User: The target is ferrous iron transport protein A from Eubacteriales: MKENLHATKKANALCDLKKGQFGCVNGLDSSEGMNRRLQDIGLIEGTTVECVQLSPGGELAAYLVRGAVMALRTEDAAKVYINKM

The starting antibody Fv, numbered sequentially along each chain: VH: EVQLVESGAEVKKPGASVKVSCKASGYGSLERNIHWVRQAPGQRLEWMGWIFLLFGITKYSQKFQDRVTITRDTSASTAYMELSSLRSEDTAIYYCARNSDPRRGGGKPPSLAVIYYWGQGTLVTVSS VL: QSALTQPASVSGSPGQSITISCTGTSSDIGYYDIVSWFQQHPGKAPKLMLYDVSNRPSGVSSRFSGSKSGNTASLTISGLQAEDEADYYCSSLTSSYTWVFGGGTKLTVL

Predicted complex (target, then binder):
């Protein structure tokens, strides 16, 4: 992960994960209230997340976070920064 | 308020199947995992599997994966557990349970994987 | 699928403290800190007493406390009361995202 700091500065977001891919949460870029809500469901720095399924329309995705599945809208998942694993 | 209401007791013969329902009400239940856990008389709790209601994503215990099928009806906010090829050893109380909710406020929330809310249990008796 | 190991029974007198152990492996108790304790009275569904090793749900007495060291989790009940007489089960999330329960411990208050 550190080797790529010189190659690119663009952040990957949780919504960029395809089915079966993993990421590690690196930050939240949302309103203060939404950040608290995302943190309350376990999306805090260092947390591993797997994308388990995408809705057919692409507006929702299911993520496995420490043994529980949750759904997030793409617009909300876009505000969760990750490091791809 | 979260409530899990299970279907009524069942009596079955060996070789039959049983399907137990679990209606989940309350905050955010469609976006949660419903677990199935059984307990034979005087025995430990055994985890059978879970389903994420909204997408129907399942995970099964290796012990039960060949005989259990967990499904749902999202319009009814209901999970179902079907156990096939019943034997007398399958006589047990079958519980559904739901994972925790996010905590509001400043404290540490429970991990969402925590099995928190329990139905009342459904007795399934398998006898000839 | 392996069960977590608990003593079959423990006993104590009113006012005493007791500890119930729950031993697993590095693939369950030792992997995540997602360890729970459930109290079950006869004929009743399990009730969550502790989650994430040591945290109490709202409404659960501070007499209930928990800890973990390596592959062993512990439930301690201080100031034993008659209503504490019940079966107690530990549970853990495994590294494979499955759940395992302990065999249960019957607590008798003498």
């Amino acid at each position: 992960m550190k080797e790529n700091l010189h190659a690119t500065k663009k952040a990957n977001a949780l919504c960029d994960l395809k089915k079966g891919q993993f990421g590690c949460v690196n930050g939240l870029d949302s309103s203060e209230g939404m950040n608290r809500r995302l943190q309350d469901i376990g999306l805090i720095e260092g947390t591993t997340v797997e994308c388990v399924q995408l809705s057919p329309g692409g507006e929702l995705a299911a993520y496995l976070v420490r043994g529980a599945v949750m759904a997030l809208r793409t617009e909300d998942a876009a505000k969760v920064y990750i490091n791809k694993m | 308020e979260v409530q899990l209401v299970e279907s009524g007791a069942e009596v079955k013969k060996p070789g039959a199947s049983v399907k137990v329902s679990c209606k989940a009400s309350g905050y955010g239940s469609l976006e949660r995992n419903i677990h199935w856990v059984r307990q034979a008389p005087g025995q430990r709790l055994e985890w059978m599997g879970w389903i994420f209601l909204l997408f129907g994503i399942t995970k099964y215990s290796q012990k039960f994966q060949d005989r259990v099928t967990i499904t749902r009806d999202t319009s009814a906010s209901t999970a179902y557990m079907e156990l096939s090829s019943l034997r007398s050893e399958d006589t047990a109380i079958y519980y559904c349970a739901r994972n925790s909710d996010p905590r509001r406020g400043g404290g540490k929330p429970p991990s969402l994987a925590v099995i928190y809310y329990w139905g009342q249990g459904t007795l399934v008796t398998v006898s000839s | 699928q392996s069960a977590l190991t608990q003593p079959a029974s423990v006993s104590g007198s009113p006012g005493q403290s007791i500890t119930i152990s729950c031993t697993g492996t590095s693939s369950d108790i030792g992997y995540y800190d997602i360890v729970s304790w459930f109290q079950q009275h006869p004929g009743k569904a399990p009730k969550l007493m502790l989650y994430d090793v040591s945290n109490r749900p709202s409404g659960v007495s501070s007499r209930f406390s928990g800890s973990k060291s390596g592959n062993t989790a512990s439930l301690t009940i201080s100031g034993l009361q008659a209503e504490d007489e019940a079966d107690y089960y530990c549970s853990s999330l495994t590294s494979s995202y499955t759940w395992v329960f302990g065999g249960g411990t019957k607590l008798t208050v003498l």

Expert: The structures and binding effects that follow may be plausible, but all are computed rather than measured.

User: In the heavy chain (H:), H:S100 sits in CDR-H3 and makes no lasting contact with the target. Would H:S100A be a step backward for this binder?

Expert: No, it is a predicted step forward. Alanine makes no lasting contact either, so the interface does not explain the gain. Losing the hydroxyl may help the loop settle. This mutant becomes the parent, the design on which further changes are made.

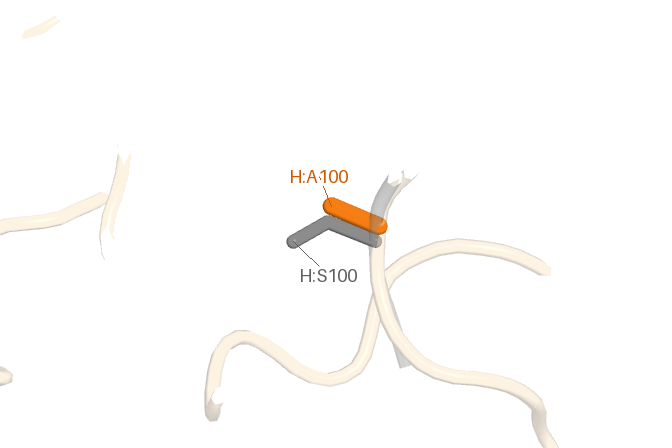
H:S100A, with no target residue near enough to draw; close-ups show the old side chain in gray, the new one in orange and target residues in blue. Throughout, dashed lines are the polar contacts of just the one model drawn; the text counts only contacts that most of the models share.

User: H:A113, also in CDR-H3, rests against the target's G67. What happens to binding with H:A113P?

Expert: Binding probably deteriorates sharply. Proline touches the target's A68 instead. Its ring adds bulk and restricts the backbone, which may spoil a close fit against the G67 loop. The parent stays.

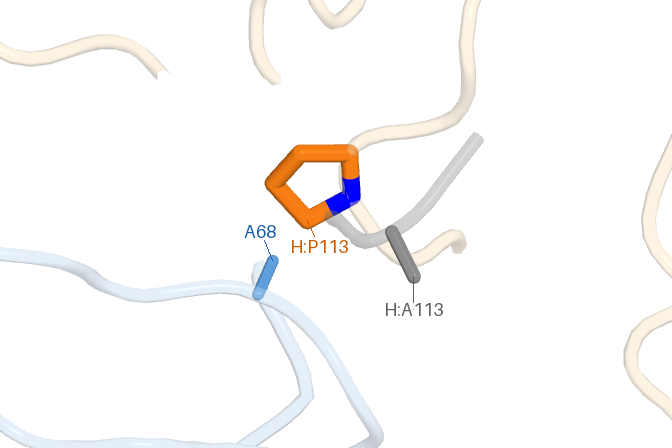
H:A113P beside target A68, with the old binder laid onto the new pose.

User: H:P109 in CDR-H3 lies against the target's Q39 and D40. Is the binder improved by H:P109R?

Expert: It appears not; predicted binding worsens, and the change is dropped. Arginine might seem a natural partner for D40, but it finds no stable contact. A long, positive side chain may be awkward beside a target helix that also carries R36.

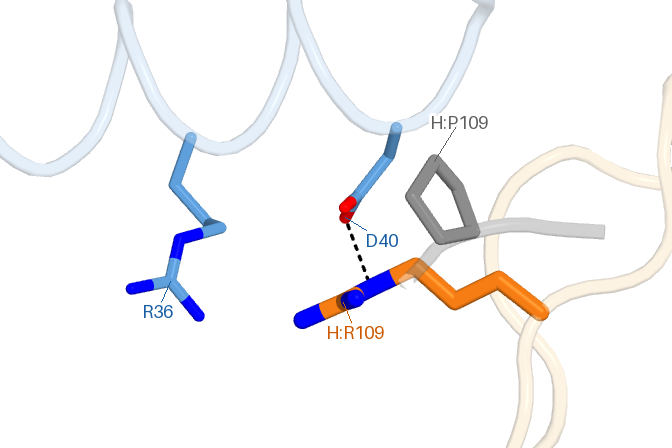
H:P109R near target R36 and D40, with the old binder laid onto the new pose.

User: H:F52 in CDR-H2 covers the target's V69, M70 and A71, while H:L112 in CDR-H3 touches its I41. Categorise H:F52W+H:L112I: affinity-enhancing, affinity-reducing or affinity-neutral.

Expert: Strongly affinity-reducing, by prediction, so neither change is kept. The mutant cannot be placed reliably on the target. The larger indole could crowd the target's strand, or isoleucine's branching could alter the fit at I41, but the pair does not reveal which is responsible.

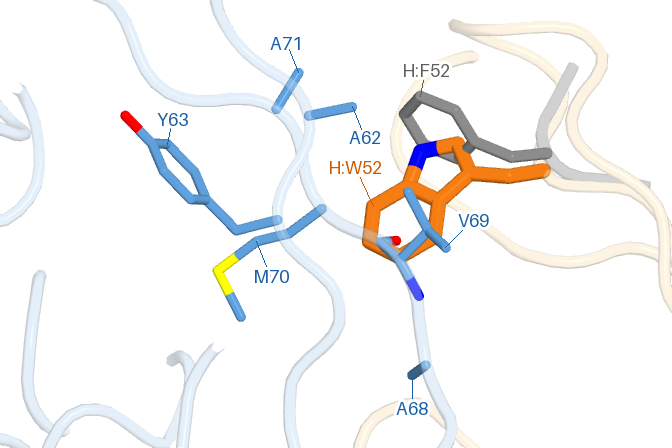
H:F52W near target A62, Y63 and A68 to A71, with the mutant laid onto the earlier design's pose.

User: H:I57 in CDR-H2 contacts the target's V52. Does the H:I57H mutant outperform the parent at binding?

Expert: No, it is predicted to underperform badly and is set aside. No trustworthy bound arrangement emerges. A polar imidazole is probably a poor substitute for an aliphatic side chain against valine.

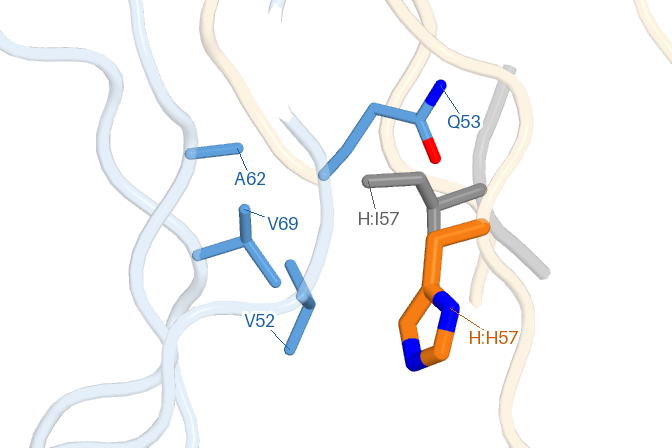
H:I57H with target V52, Q53, A62 and V69.

User: In the light chain (L:), CDR-L3 places L:L93 against the target's G67, and L:Y97 against its L64, R66 and G67. Would L:L93R+L:Y97W be a step backward?

Expert: Yes, predicted binding worsens greatly, and the parent stands. How this mutant would sit on the target is uncertain. Both side chains grow, and one brings positive charge near R66, so crowding or repulsion is plausible, though neither change can be blamed alone.

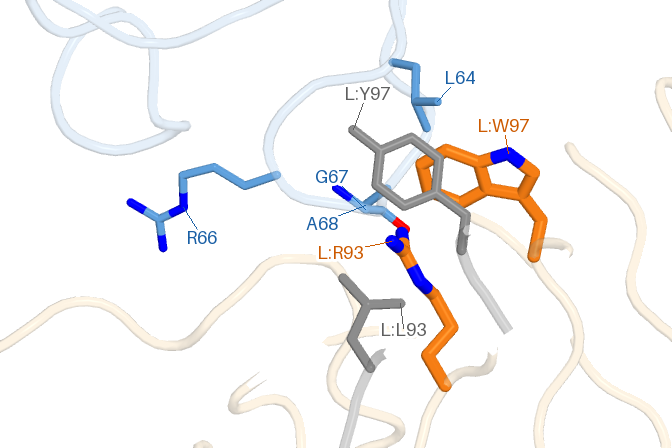
L:L93R+L:Y97W with target L64, R66, G67 and A68.

User: The parent still has L:Y97 against the target's L64, R66 and G67. What happens to binding with L:Y97N?

Expert: Binding probably improves, and this mutant is the new parent. Asparagine touches G67 and hydrogen-bonds to its backbone. Elsewhere, H:N33 now meets the target's V69 and L:Y32 meets R66, while H:P109 loses its hold on D40. A compact polar side chain may let the binder settle more comfortably around the target's loop than the aromatic ring does.

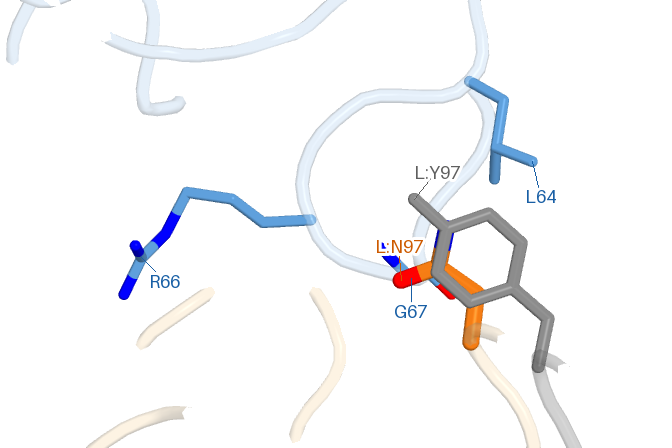
L:Y97N with target L64, R66 and G67.

User: In this parent, H:A113 still rests on the target's G67. Is the binder improved by H:A113P now?

Expert: It appears not; predicted binding again falls steeply, so alanine stays. Proline shifts to the target's R66, and the contacts of H:N33 with V69 and L:Y32 with R66 disappear. A loss in both backgrounds suggests that proline itself fits poorly here.

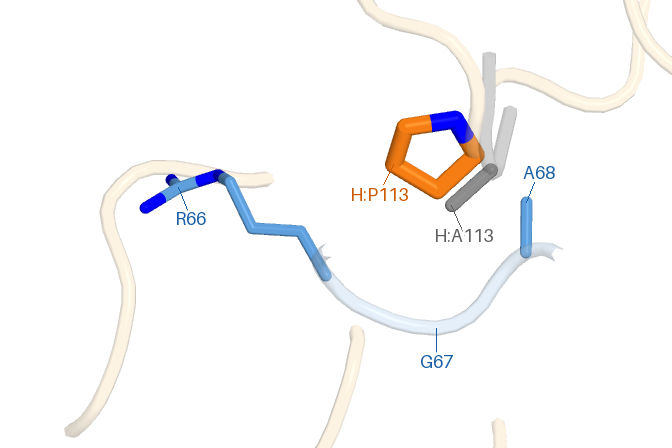
H:A113P with target R66, G67 and A68.

User: H:E31 in CDR-H1 only grazes the target's V69. How would you categorise the effect of H:E31F on affinity?

Expert: Affinity-neutral in the prediction, and not carried forward. Phenylalanine reaches the target's A71 and L:L93 gains contact with R66, but H:F55 loses A61. The gains and the loss may simply offset each other.

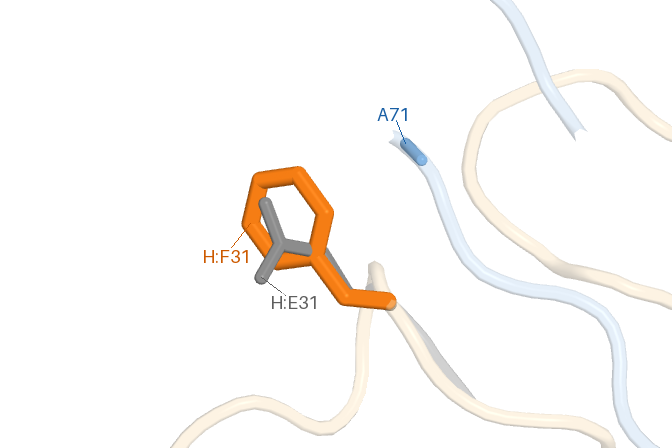
H:E31F beside target A71.

User: Back at H:A113, which lies against the target's G67, does H:A113V outperform the parent?

Expert: No, it is expected to underperform by a wide margin and is discarded. Valine touches the target's R66 and A68 in place of G67. New contacts also form from H:N33 to A68, H:L112 to M70 and L:L93 to R66, so extra contacts need not mean a better fit. Together with proline, this suggests there is little room for anything larger than alanine.

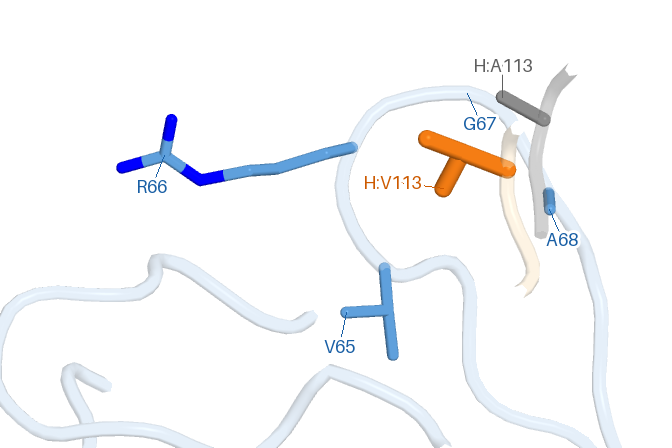
H:A113V with target V65, R66, G67 and A68.

User: H:N33 in CDR-H1 touches the target's V69 and hydrogen-bonds to its backbone. H:W50 in CDR-H2 also leans on V69. Would H:N33Q+H:W50Y be a step backward?

Expert: No, the prediction is a step forward, and both changes enter the parent. Glutamine hydrogen-bonds to the backbone of both G67 and V69, and lies against A68 and V69. Tyrosine keeps the V69 contact, and H:A113 gains one with A68. The longer amide may reach the target's backbone better while the smaller ring makes room, but the credit belongs to the pair.

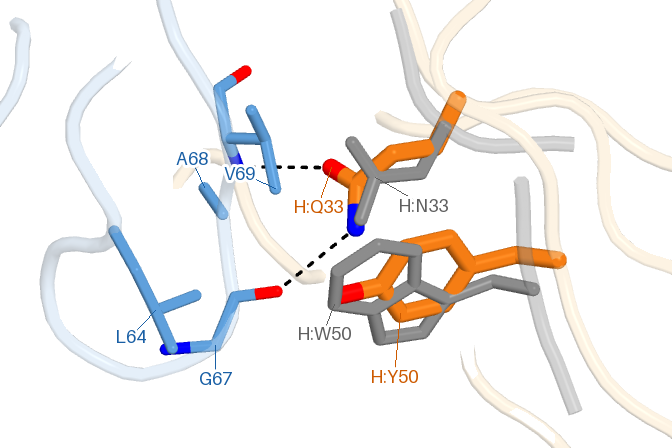
H:N33Q+H:W50Y with target L64, G67, A68 and V69.

User: L:N97 touches the target's G67 and hydrogen-bonds to its backbone. What happens to binding with L:N97D?

Expert: Binding probably stays level, so asparagine remains. Aspartate sits against the target's L64 and G67 without the hydrogen bond. That suggests the earlier gain over tyrosine owes more to compact size or polarity than to this particular bond.

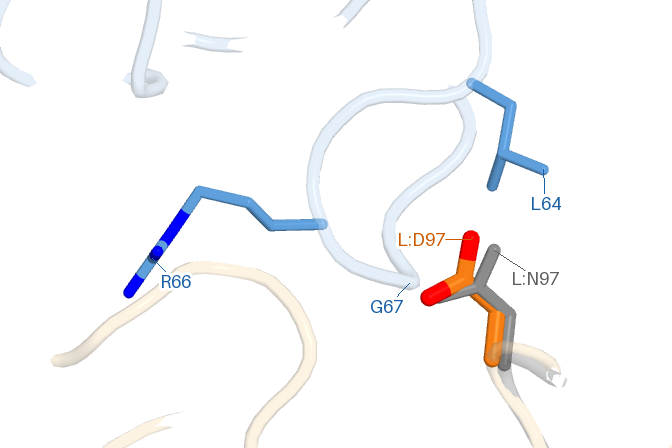
L:N97D with target L64, R66 and G67.

User: H:L54 in CDR-H2 only brushes the target's A71, and L:L93 rests on its G67. Is the binder improved by H:L54I+L:L93I?

Expert: It appears not; predicted binding hardly moves, and neither change is adopted. H:I54 skims the target's L60, and L:I93 has only a faint contact with G67. Meanwhile, L:Y32 forms a backbone hydrogen bond with R66, and L:W99 meets G67. These swaps preserve size and hydrophobicity, which may be why small rearrangements absorb them.

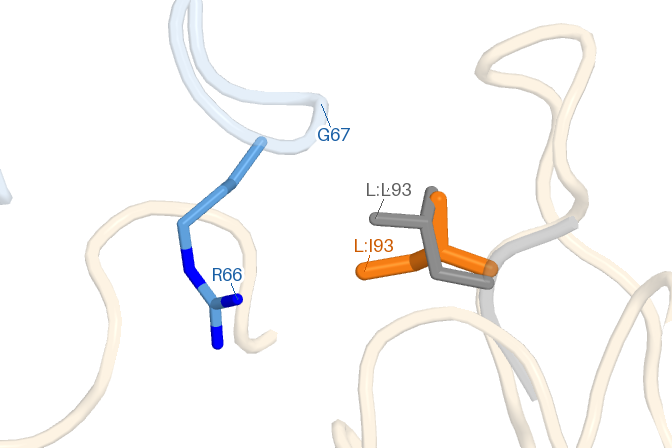
L:L93I with target R66 and G67.

User: H:P109 now sits at the fringe of the target's D40, and L:Y32 in CDR-L1 lies against its R66. Which affinity category fits H:P109S+L:Y32F?

Expert: Affinity-neutral, as modelled, so the parent is unchanged. Serine contacts D40, phenylalanine keeps R66, and L:N97 picks up the target's L64. Unless the effects cancel, neither the proline ring nor the tyrosine hydroxyl seems essential. The earlier loss with H:P109R therefore probably reflects arginine's size or charge.

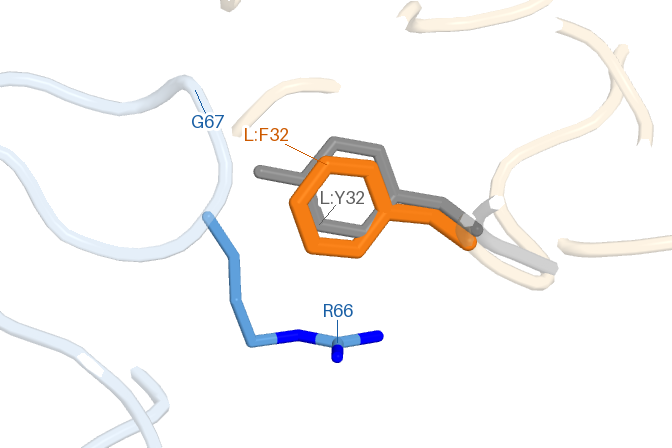
L:Y32F with target R66 and G67.

User: L:I34 in CDR-L1 also contacts the target's R66. Does L:I34L outperform the parent?

Expert: No, they are predicted to perform alike, and isoleucine stays. Leucine makes only a glancing contact with R66, while L:W99 gains one with G67. The exact aliphatic shape seems to matter little here.

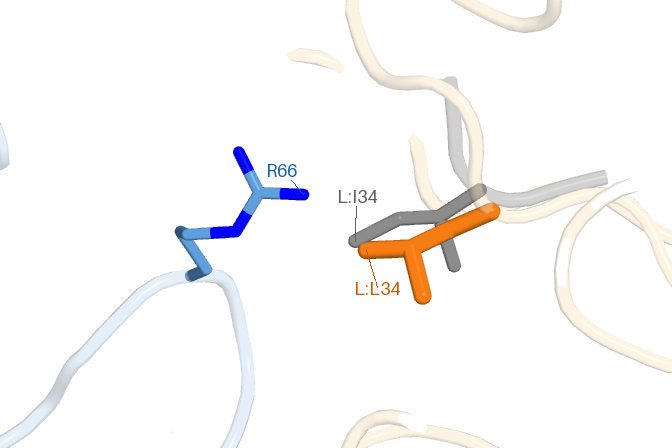
L:I34L beside target R66.

User: H:R103 in CDR-H3 forms a salt bridge with the target's D40 but also lies close to its positively charged R36. Would H:R103K be a step backward?

Expert: No, the prediction is more like standing still, and arginine is retained. Lysine rests against the target's R37, with neither the salt bridge nor the close approach to R36. Giving up an attraction and a repulsion together may leave little net difference.

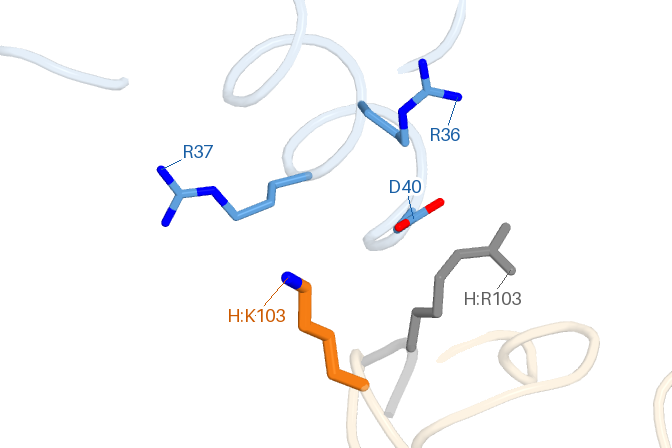
H:R103K with target R36, R37 and D40.

User: H:Q33 hydrogen-bonds to the target's backbone at G67 and V69, and touches A68 and V69. What happens to binding with H:Q33R?

Expert: Binding probably deteriorates severely, so glutamine stays. Arginine keeps the bond to V69 but loses the one to G67. H:Y50 comes away from V69, and H:A113 from G67 and A68, although H:L112 gains M70. The long, charged side chain seems to push apart a closely fitted region that accommodates a neutral amide.

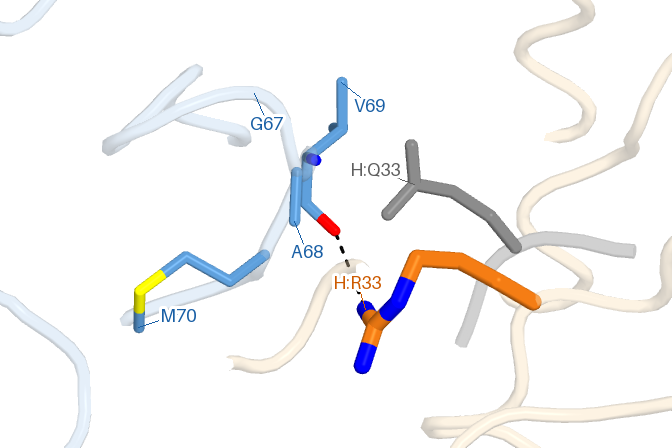
H:Q33R with target G67, A68, V69 and M70.

User: Which design is best overall, and what does this target want from a binder?

Expert: The best carries H:N33Q+H:W50Y+H:S100A+L:Y97N. It is predicted to bind far better than the start, and its interface is modelled with confidence.

Its sequence is: VH: EVQLVESGAEVKKPGASVKVSCKASGYGSLERQIHWVRQAPGQRLEWMGYIFLLFGITKYSQKFQDRVTITRDTSASTAYMELSSLRSEDTAIYYCARNADPRRGGGKPPSLAVIYYWGQGTLVTVSS VL: QSALTQPASVSGSPGQSITISCTGTSSDIGYYDIVSWFQQHPGKAPKLMLYDVSNRPSGVSSRFSGSKSGNTASLTISGLQAEDEADYYCSSLTSSNTWVFGGGTKLTVL

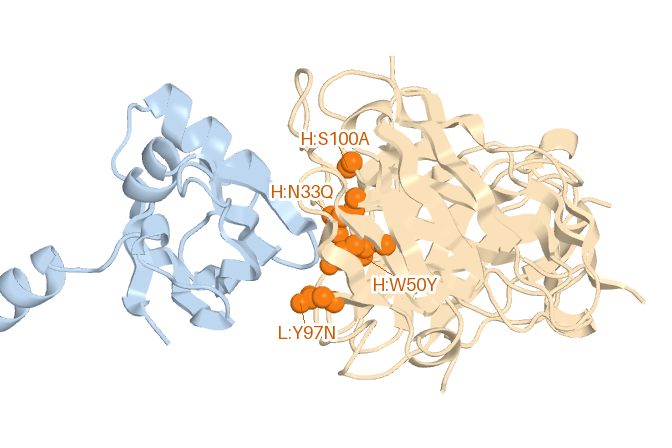
The whole final complex, with the target in pale blue, the binder in pale orange and side chains that differ from the start as orange spheres.

The predictions favor a close fit around the target's R66 to V69. That means a neutral amide at H:33 to bond with the backbone, an aromatic at H:50 against V69 (best as the H:Q33 and H:Y50 pair), a small alanine at H:113, and a compact polar residue, asparagine or aspartate, at L:97. L:Y32, L:I34 and L:L93 line the same target loop and appear to tolerate conservative swaps.

On the target's strands, the favored design keeps hydrophobic side chains: H:F52 on V69 and M70, H:F55 across Q53 to S55 and L60 to A62, and H:I57 on V52 and Q53. At the helix, H:P102 and H:L112 cover I41, while the salt bridge from H:R103 to D40 seems dispensable. Away from direct contact, alanine is preferred to serine at H:100.

The predictions argue against proline or valine at H:113, arginine at H:33 or H:109, and histidine at H:57, as well as the pairs H:F52W+H:L112I and L:L93R+L:Y97W. Overall, they favor side chains that sit snugly against the target's G67 loop over added bulk or positive charge there.